Substitutions in an antibody Fv against a TfoX N-terminal domain-containing protein

The target is a TfoX N-terminal domain-containing protein from Flavobacteriaceae, or possibly one domain of it: MKVTEGFLAYVLDQLAQWEGVYTQKMFGGVGLFYEGLMFGLVYNDSVALKVDLSNQSKYIAAGEAPITVFKTNTPLPSYYTVPGSVFENASDFVSWAKESYQIQVQKL

The starting antibody Fv is: VH: EVQLVQSGAEVKKPGASVKVSCKASGYTINGRAYHWVRQAPGQGLEWIGGILLSLEKPIYRRKFQGRVTMTADTSTSTVYMELSSLRSEDTAVYYCARVHIFHLDYWGQGTLVTVSS VL: DVQVTQSPSSLSASVGDRVTITCRSSQSIDDPFDQYGLSWYLHKPGKAPQLLIYEVSNRASGVPDRFSGSGSGTDFTLTISSLQPEDFATYYCMQNQRLRITFGQGTKVEIK

Modelled complex:
């Protein structure tokens, strides 16, 4: 399944207070970028954010897991789907998205 | 459409420093990273480093650590590269370029820096 | 640091020839979502480098169909299906991993 225009628009609306986020269609989905680093992605009308040991526990506690991609349903071990309660609250979603960006910054 | 306009050519003596500017225009520069790349005469392209604008966080190729400083002034949409302790092998054309996904989509016109006695 | 090796270093060709340039990275691309990309650039003296191919196989805007990219893992190829006069230039592959850049040494394509 492809990313619908309406779902992508909603994801970007939830990120709007974070000026400078940009996107690119890739591999049947959409990558979410800030300053040259991918911090999240949208695939099959699901949104996922970069996760490591620093933030993983709150995703797992909310029942989230690695997003699956491609027709093979291949898990991306470091990108977890976002809880609906977080996604629906733009300030929370941006806060979690910025954590994911900082994970990528720390690996520089 | 983004344009990257660099400062003009420089002639320097060994041991001096040079600071090259790269001004971005056309649309907001927020949320982008910028790299510096050079080409010495008869040589290939060589990455020097880059900067994350919102954090003013540079990333330097190890070869240049200690001699290069990259900064930004977001109020003027300008990034800078300063190279110190110049030597003749630093003679090159210096380019700034914008990172998009994992590639460099917009490039400055280049700045020739000549280091000679 | 990642090493990137281009082959050949130079070649001579005629207009209309098929040209193949290879790029080998010392580090494999196993996860396309892990901040890794390979791209190809054309560079002529006195001009800025020009993006040709991004993310292995995508042509940049305005790049003619005769340019194509392919590859996976550590081995990548740029192909020019029918060389044109404006294609005599130096070509570079570039690897980006987490904002650290490595260029191949370049391939100079010269008129025979």
């Amino acid at each position: 399944m492809k990313v619908t225009e309406g779902f992508l628009a909603y994801v970007l609306d939830q990120l709007a207070q974070w000026e400078g986020v940009y996107t690119q269609k890739m591999f049947g989905g959409v990558g979410l970028f800030y300053e040259g680093l991918m911090f999240g992605l949208v695939y099959n009308d699901s949104v996922a954010l970069k996760v490591d040991l620093s933030n993983q526990s709150k995703y797992i506690a909310a029942g989230e897991a690695p997003i699956t991609v491609f027709k093979t349903n291949t898990p991306l071990p470091s990108y977890y789907t976002v809880p609906g309660s977080v996604f629906e609250n733009a300030s929370d979603f941006v806060s979690w998205a910025k954590e994911s960006y900082q994970i990528q910054v720390q690996k520089l | 459409e983004v344009q990257l306009v660099q400062s003009g050519a420089e002639v320097k003596k060994p041991g001096a420093s040079v600071k090259v500017s790269c001004k971005a225009s056309g649309y907001t520069i927020n949320g982008r990273a910028y790299h510096w790349v050079r080409q010495a005469p008869g040589q290939g392209l060589e990455w020097i480093g880059g900067i994350l604008l919102s954090l003013e966080k540079p990333i330097y190729r190890r070869k240049f650590q200690g001699r290069v400083t990259m900064t930004a002034d977001t109020s003027t949409s300008t990034v800078y590269m300063e190279l110190s302790s110049l030597r003749s092998e630093d003679t090159a054309v210096y380019y700034c370029a914008r990172v998009h996904i994992f590639h460099l989509d917009y490039w400055g016109q280049g700045t020739l820096v000549t280091v000679s006695s | 640091d990642v090493q990137v090796t281009q082959s050949p270093s130079s070649l001579s060709a005629s207009v209309g020839d098929r040209v193949t340039i290879t790029c080998r990275s010392s580090q494999s691309i196993d996860d396309p979502f892990d901040q890794y990309g390979l791209s190809w650039y054309l560079h002529k003296p006195g001009k800025a480098p020009q993006l040709l191919i991004y993310e292995v196989s995508n042509r940049a805007s305005g790049v003619p169909d005769r340019f194509s990219g392919s590859g996976s893992g550590t081995d990548f190829t740029l192909t020019i299906s029918s060389l044109q006069p404006e294609d005599f230039a130096t070509y570079y592959c570039m690897q980006n991993q987490r904002l650290r850049i490595t260029f191949g040494q370049g391939t100079k394509v010269e008129i025979k």

The site includes the target's strand from Tyr22 to Met26, the Glu35–Gly36 loop with its flanking strands, and the C-terminal stretch from Tyr101 to Leu108, which is mostly helical. Antibody residues are marked VH or VL and numbered sequentially along each chain; unmarked residues belong to the target. Every structure and outcome here is computed, and none is measured.

Problem 1. VH Arg32, in CDR-H1, lies against Tyr22. What does VH Arg32Val do?

Solution. Predicted binding is greatly reduced, and the start remains the running best. No reliable complex emerges. Valine may be too short to cover the aromatic ring as arginine does.

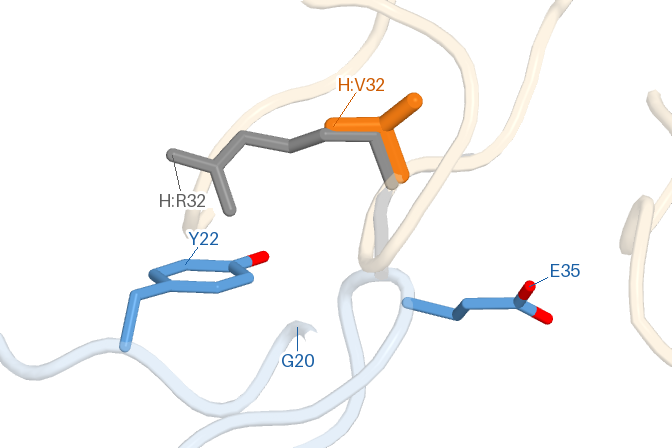
VH Arg32Val near Gly20, Tyr22 and Glu35, with the old side chain gray, the new one orange and target residues blue. Here and below, any dashes link polar atoms that lie close in one sampled model; the text goes by what most predictions agree on, which may be fewer bonds.

Problem 2. VH Gly31 forms a backbone-to-backbone hydrogen bond with Glu35, while VL Leu99, in CDR-L3, contacts Gly36, Leu37 and Leu108. How does VH Gly31Leu with VL Leu99Gly fare?

Solution. It scores far below the start and cannot be placed with confidence. Crowding beside the backbone bond, loss of a hydrophobic contact, or both could be responsible.

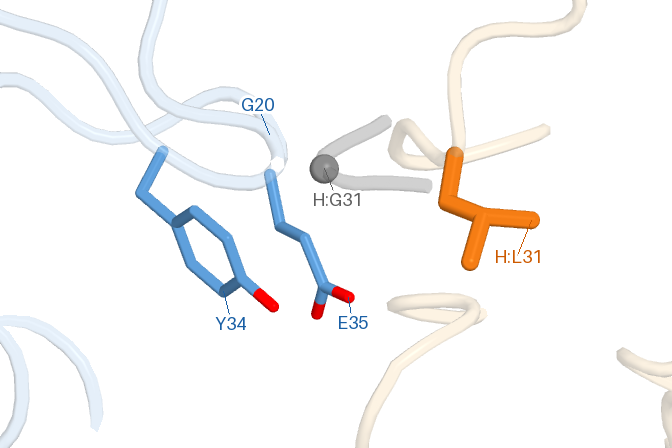
VH Gly31Leu, overlaid on the earlier pose, with Gly20, Tyr34 and Glu35.

Problem 3. VH Gly31Ala adds just a methyl group beside that bond to Glu35, and VH Val99Ile enlarges a CDR-H3 residue that grazes Tyr22 and Gly36. What follows?

Solution. The candidate ranks far worse, with no dependable binding geometry. At least one of these positions may lack room for an extra carbon.

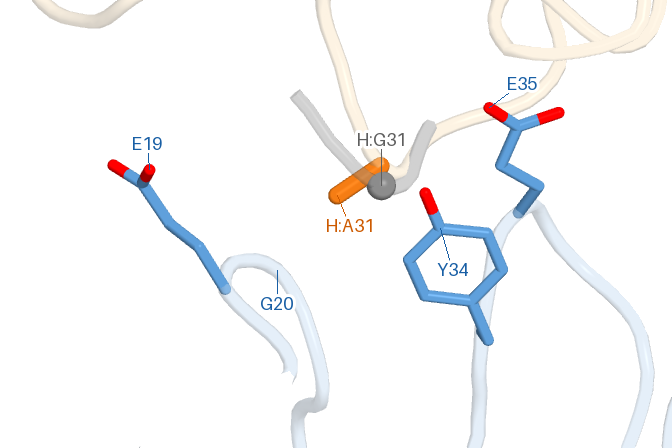
VH Gly31Ala with Glu19, Gly20, Tyr34 and Glu35.

Problem 4. VL Arg100, in CDR-L3, only brushes Leu108. What is the effect of VL Arg100Gln?

Solution. This is a much poorer predicted binder, and its placement is uncertain. So light a contact does not explain the loss.

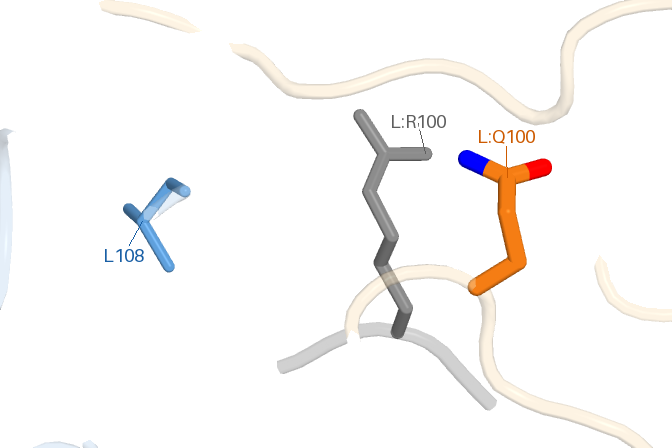
VL Arg100Gln, overlaid on the earlier pose, with Leu108.

Problem 5. VH Leu53, in CDR-H2, hydrogen-bonds to Glu35 through its backbone. How does VH Leu53Pro compare?

Solution. Predicted binding is greatly improved, and this becomes the running best. The proline rests against Glu35 without that bond, and VH Lys57 gains contact with Leu108. Proline restricts backbone rotation, so it may hold the loop in a shape that fits the site.

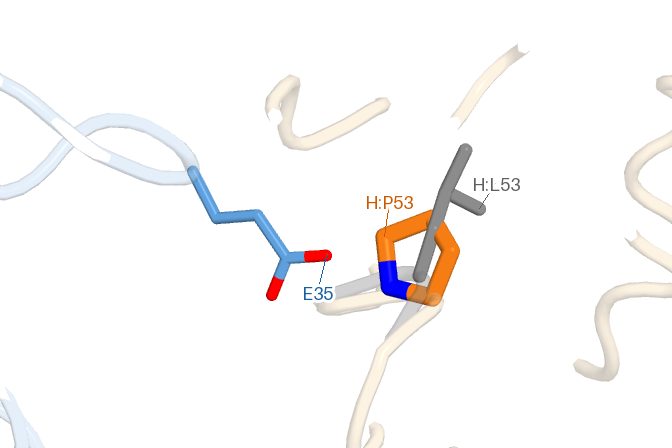
VH Leu53Pro beside Glu35.

Problem 6. VH Gly31 bonds to the Glu35 backbone, and VH Phe102, in CDR-H3, touches Phe33. What happens with VH Gly31Lys and VH Phe102Tyr?

Solution. The modelled interface deteriorates sharply. The lysine meets Gly20 and the tyrosine touches Met26 and Phe33, but VH Ala33 and VH Pro53 lose their packing against Glu35, as does VH Ser54 against Tyr34. The fit around the target's loop seems disturbed, though neither substitution can be blamed alone.

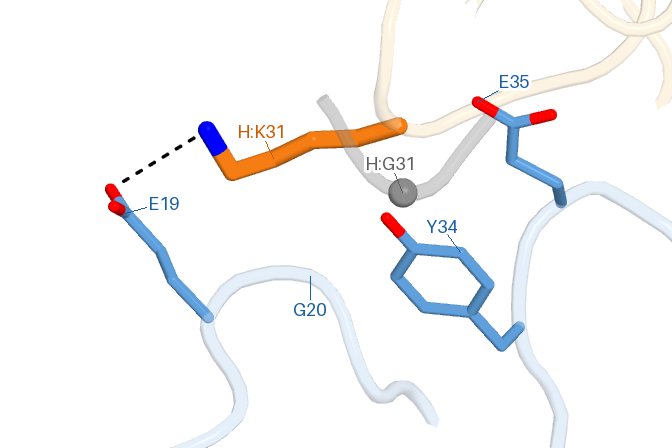
VH Gly31Lys with Glu19, Gly20, Tyr34 and Glu35.

Problem 7. VH Leu52 and VH Pro53 both sit against Glu35. Where does VH Leu52Arg with VH Pro53Thr rank?

Solution. It ranks far worse than the running best. The arginine contacts Glu35 and Val105 and hydrogen-bonds to Tyr101, and the threonine backbone bonds to Glu35. However, VH Leu55 and VH Lys57 lose Val105, and the latter also loses Leu108. New polar bonds apparently cannot repay the lost hydrophobic packing.

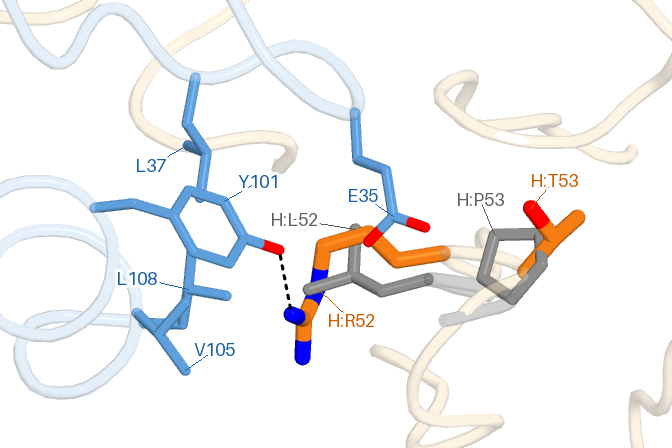
VH Leu52Arg and VH Pro53Thr with Glu35, Leu37, Tyr101, Val105 and Leu108.

Problem 8. VH Pro53Ala removes the ring beside Glu35, and VL Arg100Val shortens the side chain skimming Leu108. What is the result?

Solution. The pair scores far below the running best. The alanine backbone bonds to Glu35, while the valine has no stable target contact. Gains include a salt bridge from VL Asp31 to Lys50, but VH Lys57 loses Leu108 and VL Pro32 loses Phe27. Both positions have proved sensitive on their own, so either could account for the drop.

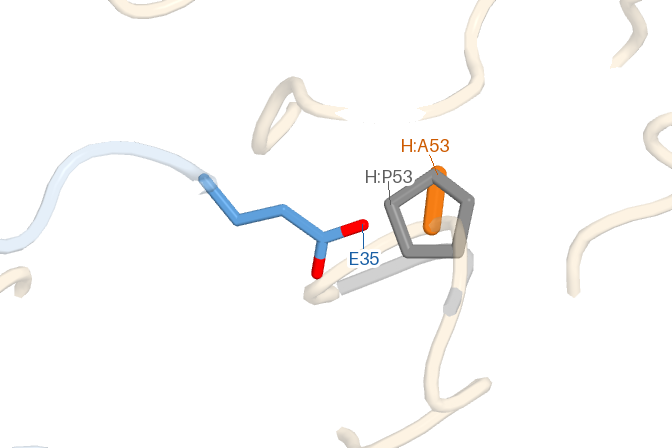
VH Pro53Ala beside Glu35.

Problem 9. VL Pro32, in CDR-L1, leans on Phe27, and VH Gly31 still bonds to Glu35. How does VL Pro32Leu with VH Gly31Leu perform?

Solution. Predicted binding is much reduced, with no convincing docked arrangement. Every candidate replacing VH Gly31 has fared badly, which suggests a need for glycine's small size or backbone freedom, although each carries a second substitution.

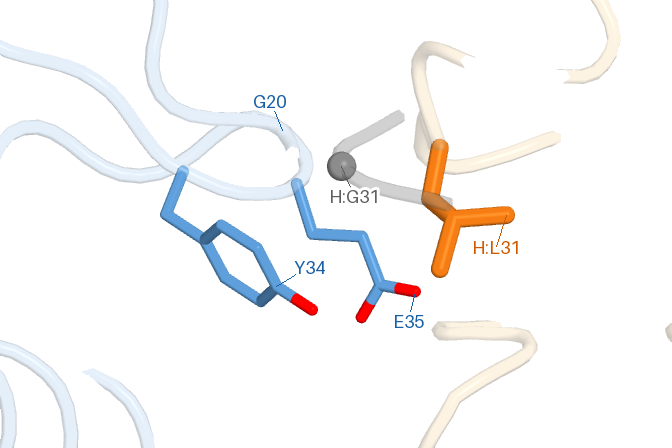
VH Gly31Leu with Gly20, Tyr34 and Glu35.

Problem 10. VH Leu55 contacts Tyr101 and Val105 on the helix, and VL Pro32 contacts Phe27. What do VH Leu55Val and VL Pro32Ile do together?

Solution. The modelled interface improves, and both enter the running best. The isoleucine settles against Phe70, while the valine only skims Glu35 and the helix. VH Arg32 gains a hydrogen bond to the Gly20 backbone, though VH Ala33 loses Glu35 and VL Gln35 loses Gln104. The new hydrophobic contact may help, but it is not tested separately.

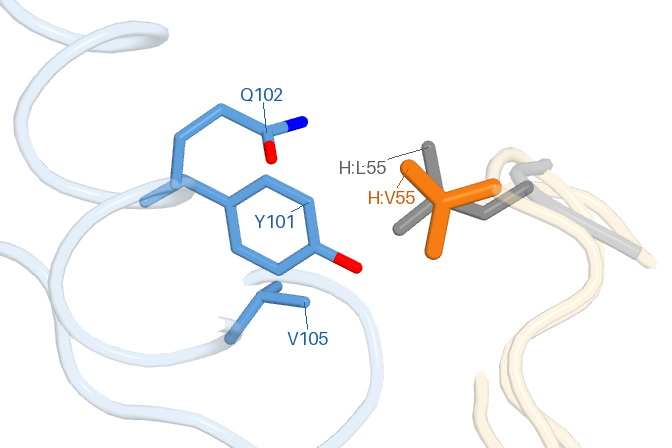
VH Leu55Val with Tyr101, Gln102 and Val105.

Problem 11. VH Arg32 now engages both Tyr22 and the Gly20 backbone. How does VH Arg32His rank?

Solution. It ranks worse and is set aside. Histidine keeps the Tyr22 contact but lacks the bond to Gly20, plausibly because it has less reach.

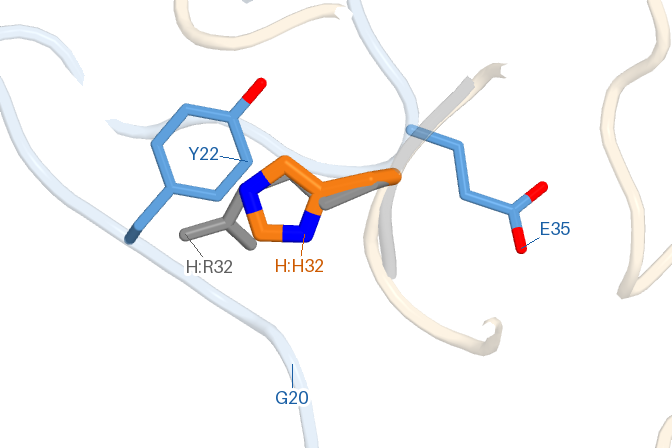
VH Arg32His with Gly20, Tyr22 and Glu35.

Problem 12. VH Val55 lightly touches Glu35 and the helix, and VH Ile101, in CDR-H3, lies against Gln24 and Phe33. What comes of VH Val55Leu with VH Ile101Gly?

Solution. The candidate is a better predicted binder and becomes the running best. The restored leucine again covers Tyr101 and Val105, and the glycine backbone hydrogen-bonds to Tyr22. VH His100 gains a bond to the Thr23 backbone and packing against Gln24. VH Ala33 regains Glu35, while VH Arg32 loses its Gly20 bond. Removing a side chain may let CDR-H3 approach the strand more closely, though the leucine may share the credit.

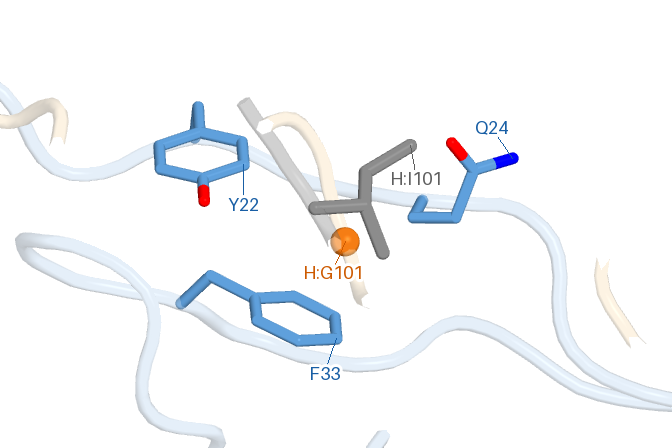
VH Ile101Gly with Tyr22, Gln24 and Phe33.

Problem 13. VH His100 touches Tyr22 and Gln24 and hydrogen-bonds to Gln24 and the Thr23 backbone; VH His103 just reaches Gln24. What about VH His100Ile with VH His103Pro?

Solution. This scores below the running best. The isoleucine retains only Tyr22, and the proline still grazes Gln24. VH Phe102 loses a contact with Met38, although VH Arg32 recovers its Gly20 bond. Isoleucine's side chain cannot hydrogen-bond, which is a likely cost, and the proline may also alter the loop.

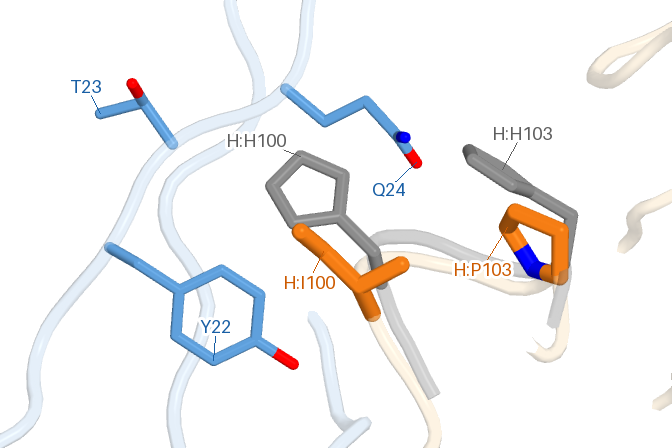
VH His100Ile and VH His103Pro with Tyr22, Thr23 and Gln24.

Problem 14. VL Gln35, in CDR-L1, bonds to the Met38 backbone and rests against Met38 and Gln104. What does VL Gln35Val do?

Solution. Predicted binding is essentially unchanged, and the running best keeps glutamine. The valine makes no lasting target contact, VL Ile32 picks up Phe27, and VL Arg98 comes near the like-charged Lys50. Either the glutamine contributes little or shifts elsewhere offset its loss.

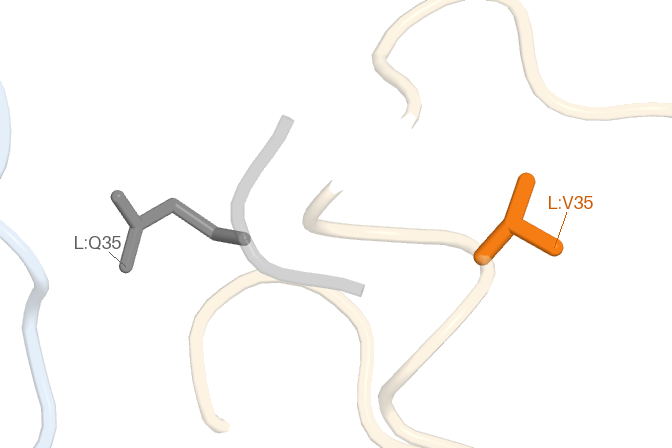
VL Gln35Val, with the earlier binder overlaid on the new pose.

Problem 15. VH Ala33 touches Glu35, and VL Leu99 touches Gly36, Leu37 and Leu108. How does VH Ala33Tyr with VL Leu99Thr fare?

Solution. It is a far poorer predicted binder, without a trustworthy model of the complex. Tyrosine may crowd Glu35, and the smaller, polar threonine may suit the hydrophobic patch poorly; the effects cannot be separated.

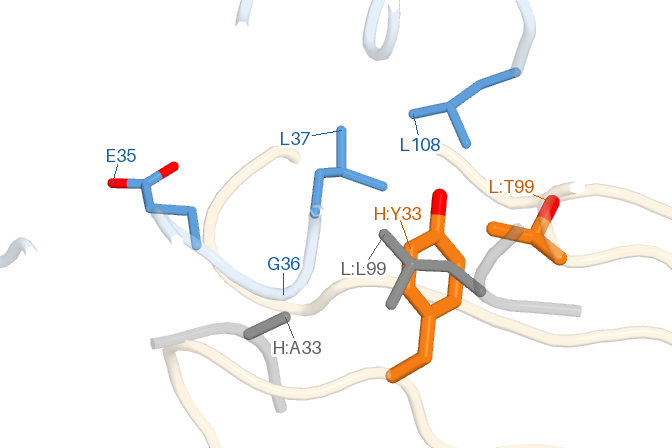
VL Leu99Thr and VH Ala33Tyr with Glu35, Gly36, Leu37 and Leu108.

Problem 16. VH Arg32 lies against Tyr22 in the running best. What follows from VH Arg32Ala?

Solution. The modelled interface deteriorates. Alanine leaves Tyr22 and merely brushes Glu35, and VH His100 loses its packing against Gln24. Since valine and histidine also rank below arginine, its length or charge probably matters.

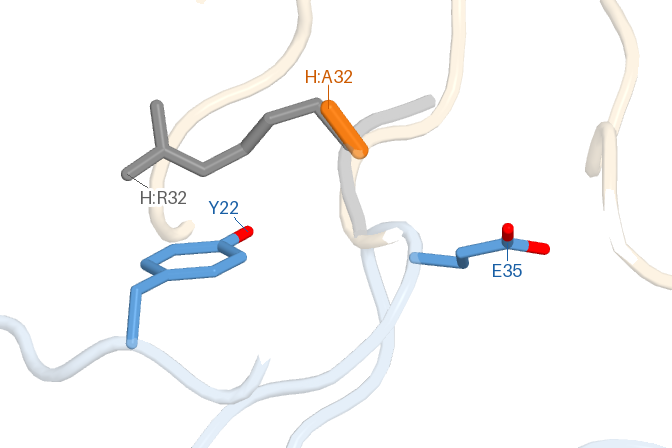
VH Arg32Ala with Tyr22 and Glu35.

The best design overall is the candidate from Problem 12. It differs from the start by VH Leu53Pro, VH Ile101Gly and VL Pro32Ile, ranks far better, and has a confidently predicted interface.

Its sequence is: VH: EVQLVQSGAEVKKPGASVKVSCKASGYTINGRAYHWVRQAPGQGLEWIGGILPSLEKPIYRRKFQGRVTMTADTSTSTVYMELSSLRSEDTAVYYCARVHGFHLDYWGQGTLVTVSS VL: DVQVTQSPSSLSASVGDRVTITCRSSQSIDDIFDQYGLSWYLHKPGKAPQLLIYEVSNRASGVPDRFSGSGSGTDFTLTISSLQPEDFATYYCMQNQRLRITFGQGTKVEIK

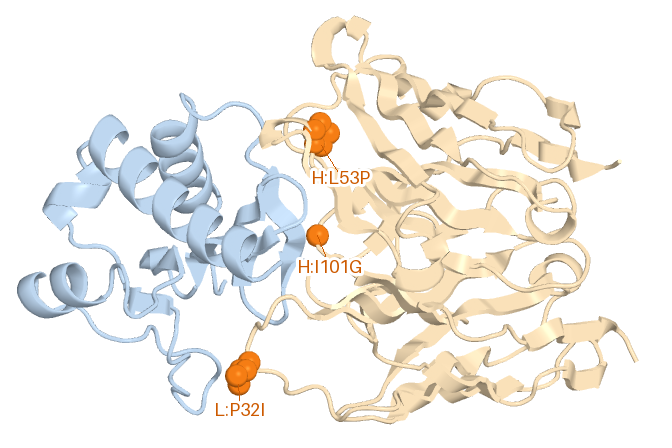
The final complex, with the target pale blue, the binder pale orange and side chains that differ from the start as orange spheres.

The predictions favor a close fit around Glu35, with proline at VH 53, leucine at VH 52, a hydrogen-bonding serine at VH 54 and, judging from paired substitutions, small residues at VH 31 and VH 33. Along Tyr22 to Gln24, they favor the long VH Arg32 and a polar VH His100 next to VH Gly101. Hydrophobic side chains cover much of the rest: VH Leu55 meets the helix, VL Leu99 meets Leu37 and Leu108, and VH Phe102 and VL Phe33 meet Met26 and Met38.

The predictions also favor keeping VL Arg100, for reasons its contacts do not reveal, whereas VL Gln35 tolerates valine. They argue against adding bulk beside the Glu35 loop, shortening VH Arg32 or VL Leu99, and giving up the fit of CDR-H2 for extra hydrogen bonds.